# Mutating a minibinder against a DUF4258 domain-containing protein

The target is a DUF4258 domain-containing protein from the DPANN group.

Target sequence: MDVSEALSIIKRGLKKEIVESKHFLDQCRDRNLEPASVREVLINNDLLGILEQDTDLYKILFFYEQRKDLNIILKILPDKRLRLVTLFPCYSERRKR

Starting binder: SIEELEQEAERLIDELYSMVFRRGEEDEELSDEMISMLGDIQYMADEMDEEELKKAIKVLKKMRKAAKKIPNLEDLYEEFKRLMSELMQ

Computed backbone of the complex, before any changes:
């Protein structure tokens, strides 16, 4: 699957019902992030980057805050829904490296 | 250089994501837990200096070796936890 096709599936999936893993929810709690607020960021912001880690496993980067971006590790399920596995922020300055 | 160390750590983490993801058919929850640990290391690496990155790379190489050698996923998960603890010291 090429990156352009994966991007289309991911963007469409973000507008559908998203499967949130226990670990994704734990990371939200540990970082004082509401899952609904994270979903709004993912839906409303441009994707800054995408890396295929394996077939149907992606690390995606979104604008989050002025100084921080948000990395999401997600799986594309057979029915094309997205399963959010975990998240972690990173400093926006890393985009320039 | 610190940039070379950062790139090496990133390559190791990317390789580990794939290895752990492929174990998900055995136990998706343990696979997700180990993927989450890798994300935590990636997050911490943003603030690591050169010496800390060298330590992280040694731990990541041990994780890669464990992922190749340990057939039982629960045993691999316990080894990942031990190695994560070693990194946090």
């Amino acid at each position: 699957m090429d990156v352009s096709e994966a991007l289309s599936i991911i963007k469409r999936g973000l507008k559908k019902e998203i499967v949130e893993s226990k670990h994704f929810l734990d990371q939200c709690r540990d970082r004082n992030l509401e899952p609904a607020s994270v979903r709004e960021v993912l839906i409303n912001n441009d994707l800054l980057g995408i890396l295929e880690q394996d077939t149907d496993l992606y690390k995606i980067l979104f604008f989050y805050e002025q100084r921080k971006d948000l990395n999401i590790i997600l799986k594309i399920l057979p029915d094309k829904r997205l399963r959010l596995v975990t998240l972690f922020p990173c400093y926006s300055e890393r985009r320039k490296r | 250089s610190i940039e070379e160390l950062e790139q090496e750590a990133e390559r190791l983490i990317d390789e580990l994501y794939s290895m752990v993801f492929r174990r998900g058919e055995e136990d998706e929850e343990l696979s997700d837990e180990m993927i989450s640990m890798l994300g935590d290391i990636q997050y911490m690496a943003d603030e690591m200096d050169e010496e800390e990155l060298k330590k992280a790379i040694k731990v990541l190489k041990k994780m890669r070796k464990a992922a190749k050698k340990i057939p039982n996923l629960e045993d691999l998960y316990e080894e990942f936890k031990r190695l994560m603890s070693e990194l946090m010291q």

Every structure and effect described here comes from a computer prediction of the interface, not from measurement.

## Y17L, S18D and F21E

Y17L, S18D and F21E on the binder: predicted binding is far down from the start. The original helix 1 residues pack against target Q53, D54, L57, I73 and K75, whereas this candidate has no reliable placement. Losing aromatic rings while bringing acids near target D54 may be responsible.

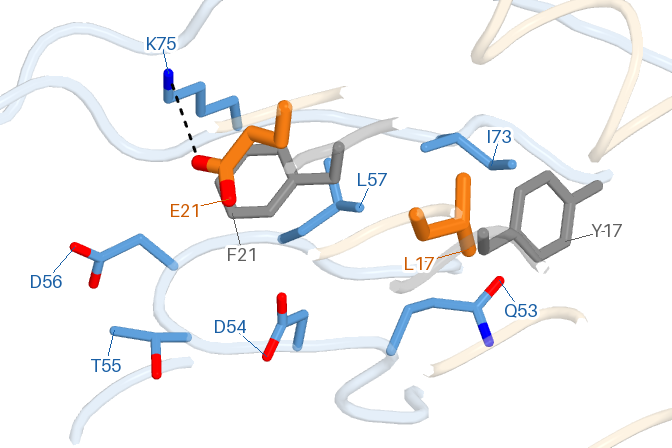
F21E and Y17L near target Q53, D54, L57, I73 and K75, with old side chains gray, new ones orange and target residues blue. Dashes in these pictures mark polar contacts in a single prediction; a bond that most other predictions lack is treated as absent in the text.

## D14E, Y17Q and E28I

With D14E, Y17Q and E28I, the modelled association seems to improve. The longer E14 keeps a salt bridge to target K59 and adds packing against L51 and Q53. Q17 trades ring packing for a hydrogen bond to target Q53. On helix 2, I28 gives up salt bridges but still rests on target R83. The mutations share the credit and become the running best.

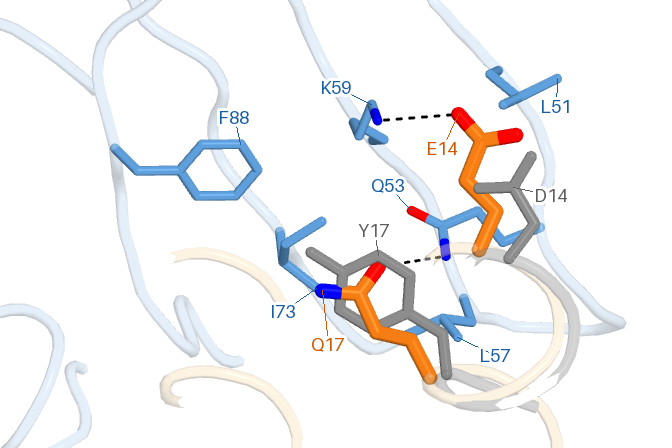
D14E and Y17Q near target L51, Q53, K59 and I73.

## G39A, N72D and L83M

Introduced together, G39A, N72D and L83M are a predicted improvement. Binder G39 only grazes target F88, while alanine's methyl group packs against the ring. Binder positions 72 and 83 make no lasting target contact before or after, so A39 is the likeliest contributor, though it is not isolated. All three are carried forward.

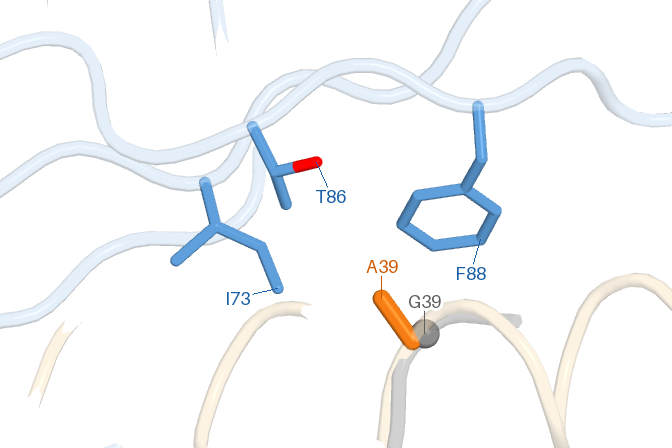
G39A near target I73, T86 and F88.

## Q17Y, A39G and D46S

Adding Q17Y, A39G and D46S should make binding much weaker. Tyrosine regains packing on target I73 but drops the hydrogen bond to Q53, and glycine withdraws from F88. Serine still touches target Y91 but loses the backbone hydrogen bond involving R94. Binder E14 also loses its packing, so the cost may be spread widely.

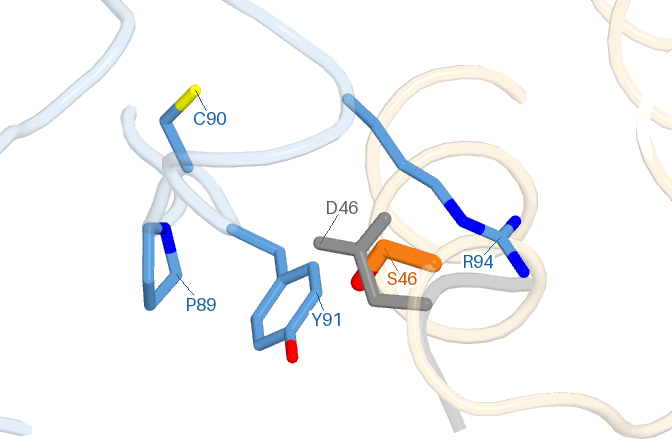
D46S near target P89, C90, Y91 and R94.

## R22V, I35L and E47Y

R22V, I35L and E47Y on the binder: predicted binding falls far below the running best. No dependable complex emerges. The original residues supply a salt bridge to target D54, packing on I73 and V85, and a hydrogen bond to Y91, respectively. Valine cannot replace that charge pair, but any of the three could matter.

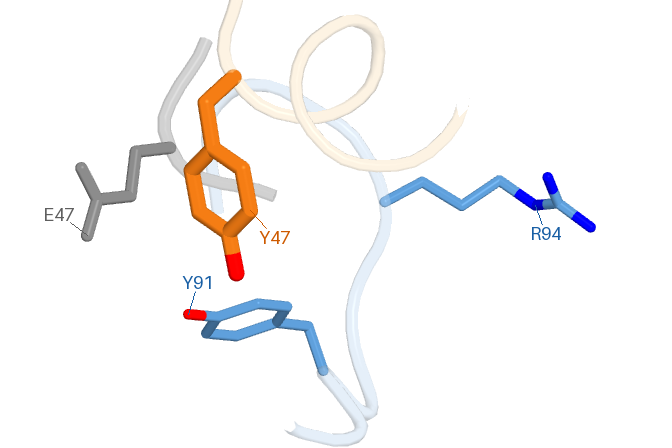
E47Y near target Y91 and R94.

## E14K, F21L and E29M

With E14K, F21L and E29M, the modelled association seems to deteriorate sharply, leaving the binder's position uncertain. Lysine puts a positive charge where an acid paired with target K59, and methionine cannot keep the salt bridge to R83. Leucine also offers less surface than the ring lying against target L57 and K75.

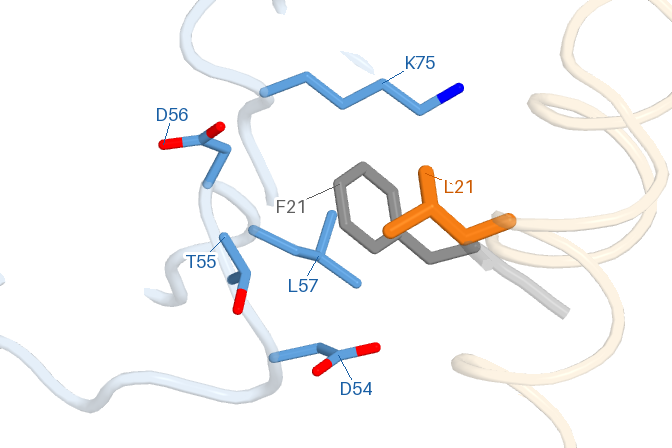
F21L near target D54, D56, L57 and K75.

## E29M, E33D and A39V

In this binder, E29M, E33D and A39V are a large predicted setback, with no trustworthy arrangement of the chains. Methionine again removes the charge facing target R83. Aspartate may be too short to pack on target H23, and branched valine may crowd F88.

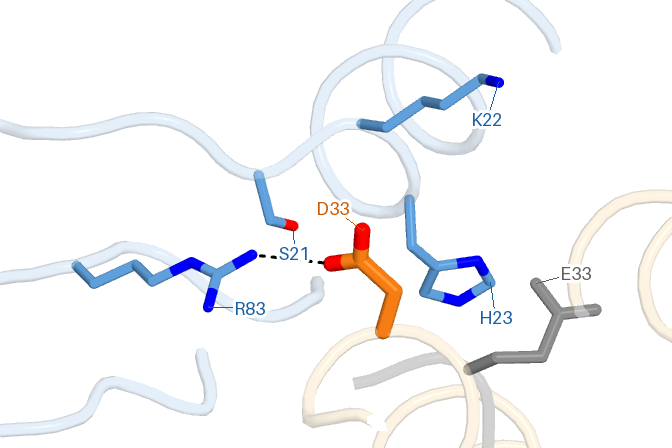
E33D near target S21, K22, H23 and R83.

## D32L, Q42H and A45V

Adding D32L, Q42H and A45V should weaken binding greatly. Binder D32 bridges to target K75 and R83, Q42 hydrogen-bonds to K59, and A45 makes a backbone hydrogen bond with R94. The candidate has no reliable placement, plausibly in part because leucine leaves those first two positive charges without their shared partner.

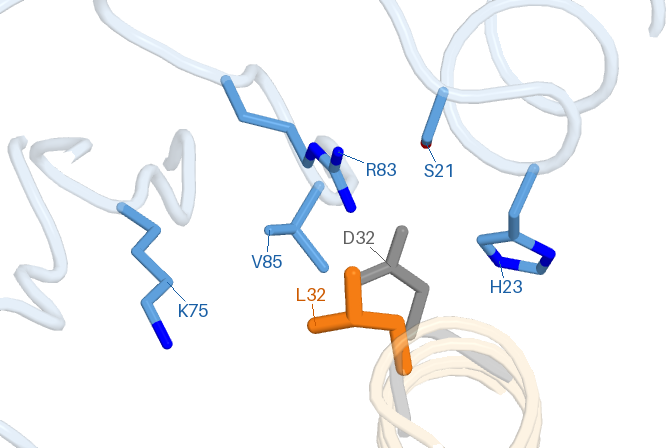
D32L near target H23, K75, R83 and V85.

## D46Q and E47D

D46Q and E47D on the binder: predicted binding is level with the running best, which stays. Glutamine exchanges the link to target R94 for hydrogen bonds to the backbone of P89 and Y91. The shorter D47 keeps both packing and hydrogen bonding with target Y91. This loop appears to accept several polar arrangements.

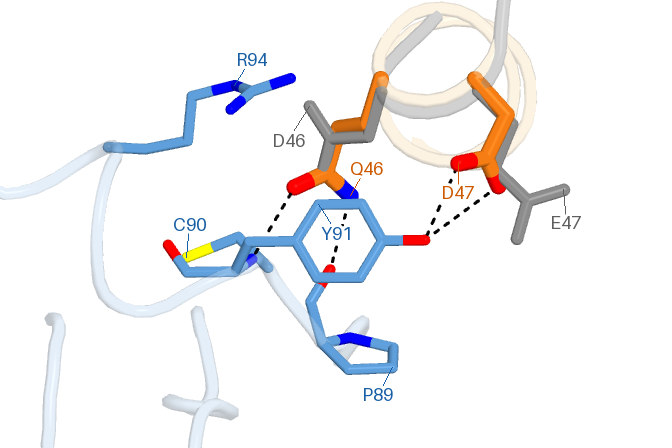
D46Q and E47D near target P89, C90, Y91 and R94.

## E6Q, E14F and E29K

With E6Q, E14F and E29K, the modelled association seems to deteriorate. The mutations remove salt bridges to target R94, K59 and R83, respectively. Phenylalanine preserves packing on target L51 and Q53, and binder D46 picks up R94, but this apparently does not compensate.

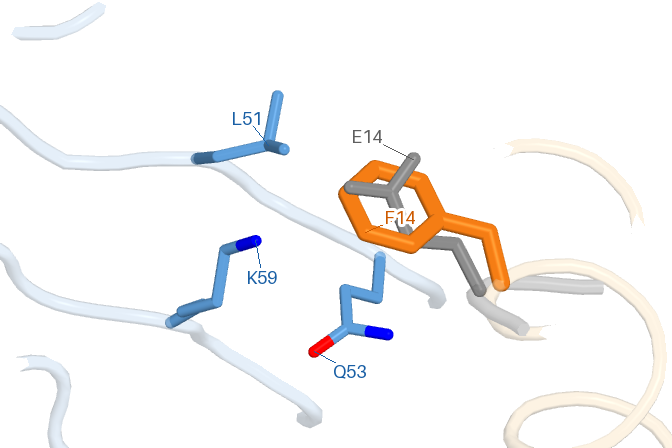
E14F near target L51, Q53 and K59.

## I2A, E14F and F21Y

Introduced together, I2A, E14F and F21Y are a predicted setback. Binder I2 has only a glancing contact with target R94 to lose. Y21 keeps most of the ring packing and adds a hydrogen bond to the target T55 backbone. F14 again cannot pair with target K59, which also loses its bond to binder Q42, a possible source of the decline.

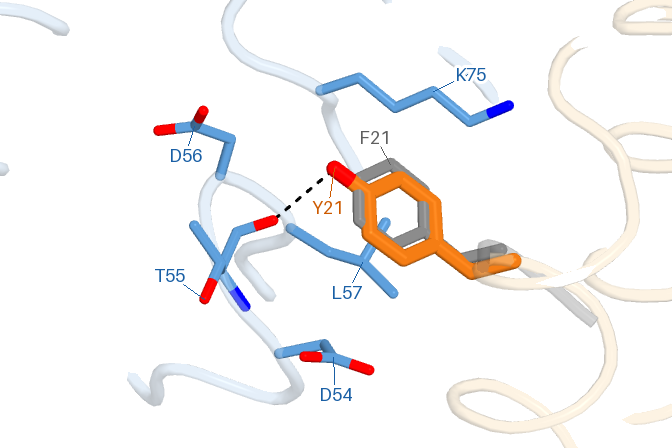
F21Y near target D54, T55, L57 and K75.

## S18A, F21Q and R22Y

Adding S18A, F21Q and R22Y should make binding far weaker. The original residues surround target D54 with a hydrogen bond, ring packing and a salt bridge. The binder now sits differently, and none of the replacements holds a target contact, suggesting that this cluster helps set its orientation.

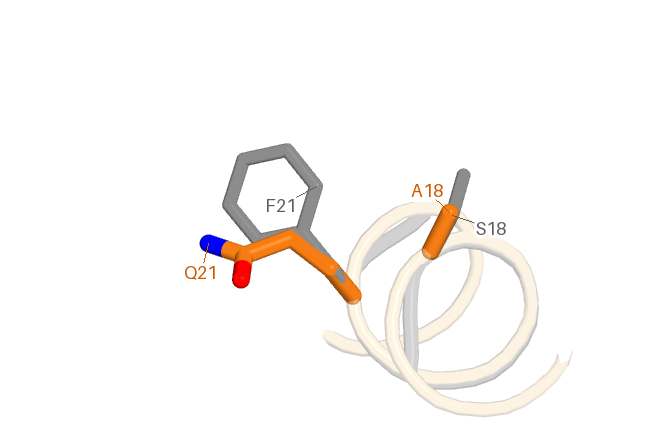
F21Q and S18A, with the old binder laid onto the new pose and no target residue near enough to draw.

## E14Y and Q42E

E14Y and Q42E on the binder: predicted binding is flat against the running best, so neither is kept. Tyrosine packs on target L51 and Q53 and, unlike phenylalanine, hydrogen-bonds to K59. E42 forms a salt bridge with that lysine as binder E10 loses its own. Target K59 may simply need polar partners, wherever they come from.

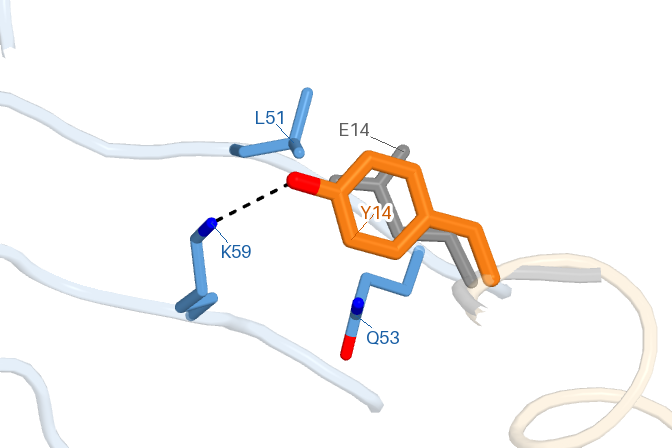
E14Y near target L51, Q53 and K59.

## E14D, I28E and D46Q

With E14D, I28E and D46Q, the modelled association seems to hold, and the running best stands. D14 loses packing but keeps the salt bridge to target K59, E28 regains one to R83, and Q46 again bonds to the backbone of P89 and Y91. Restoring the starting residues at 14 and 28 costs little here, hinting that Q17 drove the earlier gain, unless Q46 masks a loss.

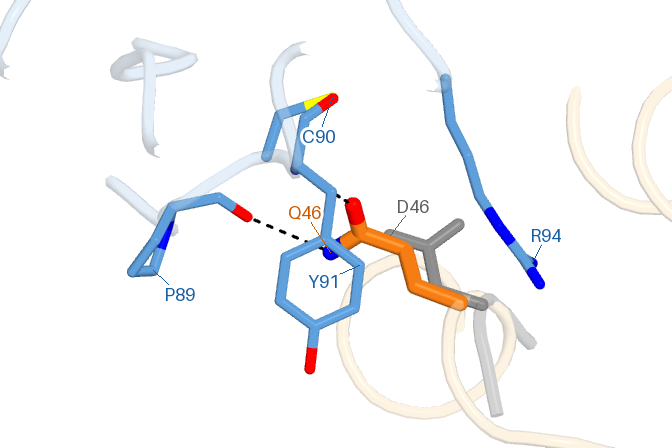
D46Q near target P89, C90, Y91 and R94.

## A39L and A45P

In this binder, A39L and A45P are a major predicted setback, yielding no credible complex. Leucine may be too large for alanine's place against target F88. Proline may distort helix 2 where its backbone bonds with target R94. Either could explain the result.

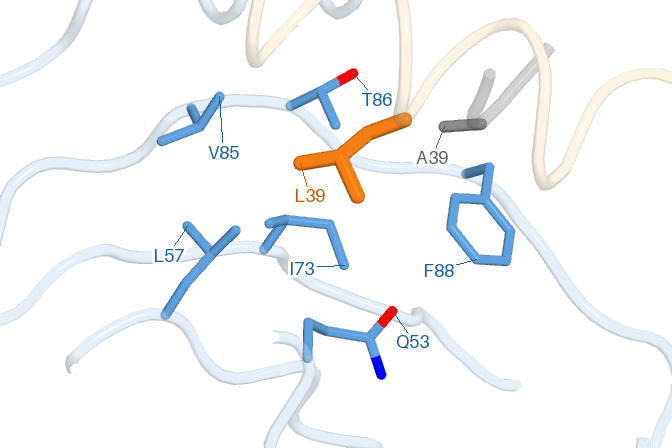
A39L near target I73, V85, T86 and F88.

## E3K and E6D

Adding E3K and E6D should make binding no different, and neither is retained. Binder position 3 only brushes target R97 with either charge. D6 keeps the salt bridge to target R94 and adds R97, showing that an extra charge pair need not bring a predicted gain.

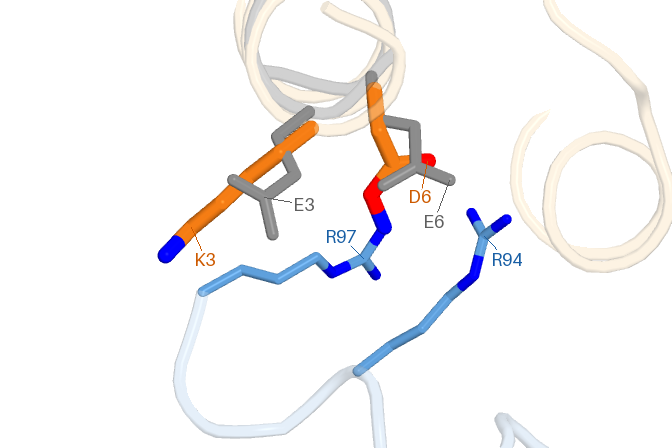
E6D and E3K near target R94 and R97.

## Q17M and R22P

Q17M and R22P on the binder: predicted binding is far down from the running best. Methionine packs on target Q53 without the hydrogen bond. Proline loses the salt bridge to target D54 and may disturb helix 1, where binder E10 and E14 also lose contacts.

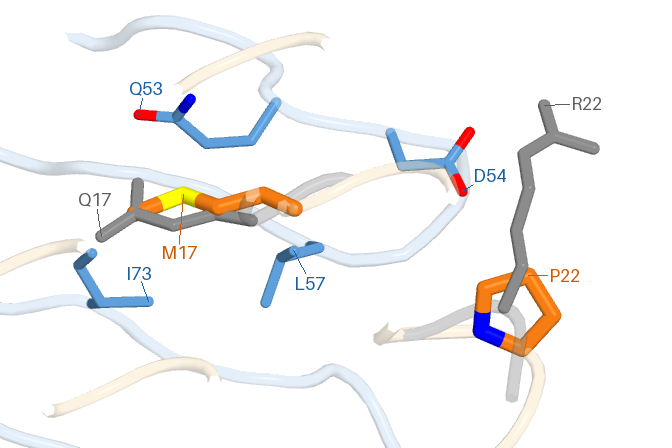
Q17M and R22P near target Q53, D54, L57 and I73.

## Q17E, I28V and E33K

With Q17E, I28V and E33K, the modelled association seems to deteriorate greatly. E17 keeps the hydrogen bond to target Q53 and gains a salt bridge to K59, while V28 and K33 still pack on R83 and H23. Binder E10, E14 and S31 lose interactions, but the contacts do not readily explain so large a drop.

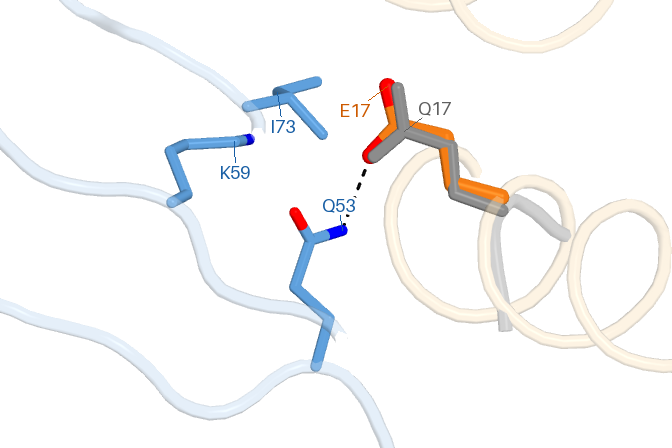
Q17E near target Q53, K59 and I73.

## S36T and Y43I

Introduced together, S36T and Y43I are a predicted improvement, and both are kept. Threonine still packs on target H23 and T86, although serine's hydrogen bond to T86 disappears. Isoleucine touches target F88, P89 and Y91, as tyrosine does. These branched side chains may fit more snugly, but the contacts alone do not establish why the pair helps.

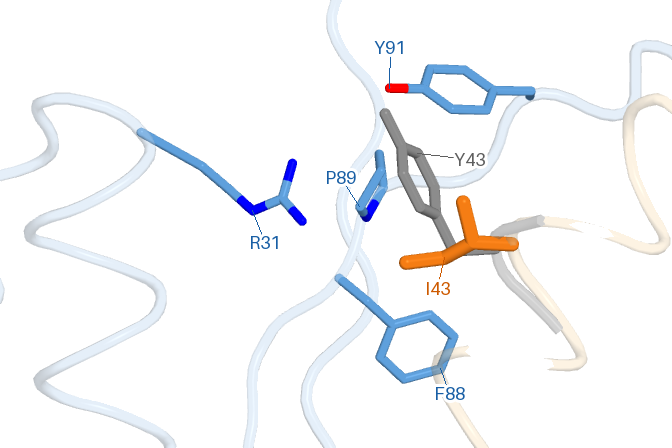
Y43I near target R31, F88, P89 and Y91.

## The final design

The best design overall carries D14E, Y17Q, E28I, S36T, G39A, Y43I, N72D and L83M. It is predicted to bind far better than the start, and its interface is modelled with confidence.

Final binder: SIEELEQEAERLIEELQSMVFRRGEEDIELSDEMITMLADIQIMADEMDEEELKKAIKVLKKMRKAAKKIPDLEDLYEEFKRMMSELMQ

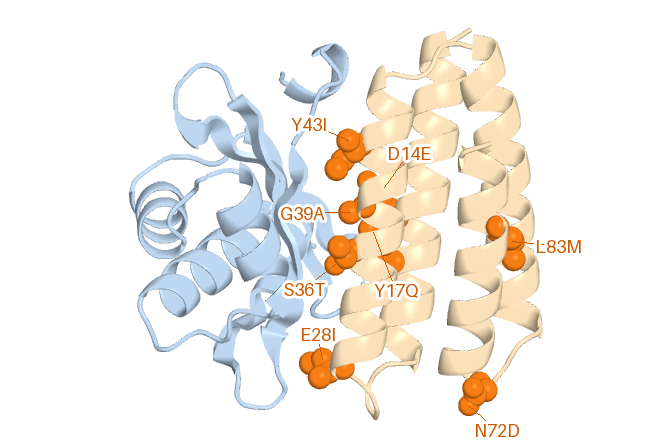
The final complex, with the target pale blue, the binder pale orange and side chains that differ from the start as orange spheres.

## What this target wants

The predictions favor acids facing the target's positive residues: binder positions 6 and 10 toward R94, R95 and K59, and 29 and 32 toward R83 and K75. Position 14 suits a side chain that can bond to target K59, whether glutamate, aspartate or tyrosine. They also favor binder Q17 against target Q53, and S18, F21 and R22 around target D54.

On helix 2, the favored surface is compact and largely nonpolar: I35 on target I73 and V85, T36 on H23 and T86, A39 on F88, and I43 on F88, P89 and Y91. Binder positions 46 and 47 accept more than one polar option beside target Y91.

The predictions argue against stripping those acids, dismantling the cluster around target D54, placing anything larger than alanine at binder position 39, or putting proline in the contacting helices. Because every candidate combines mutations, these preferences are inferences from groups of changes.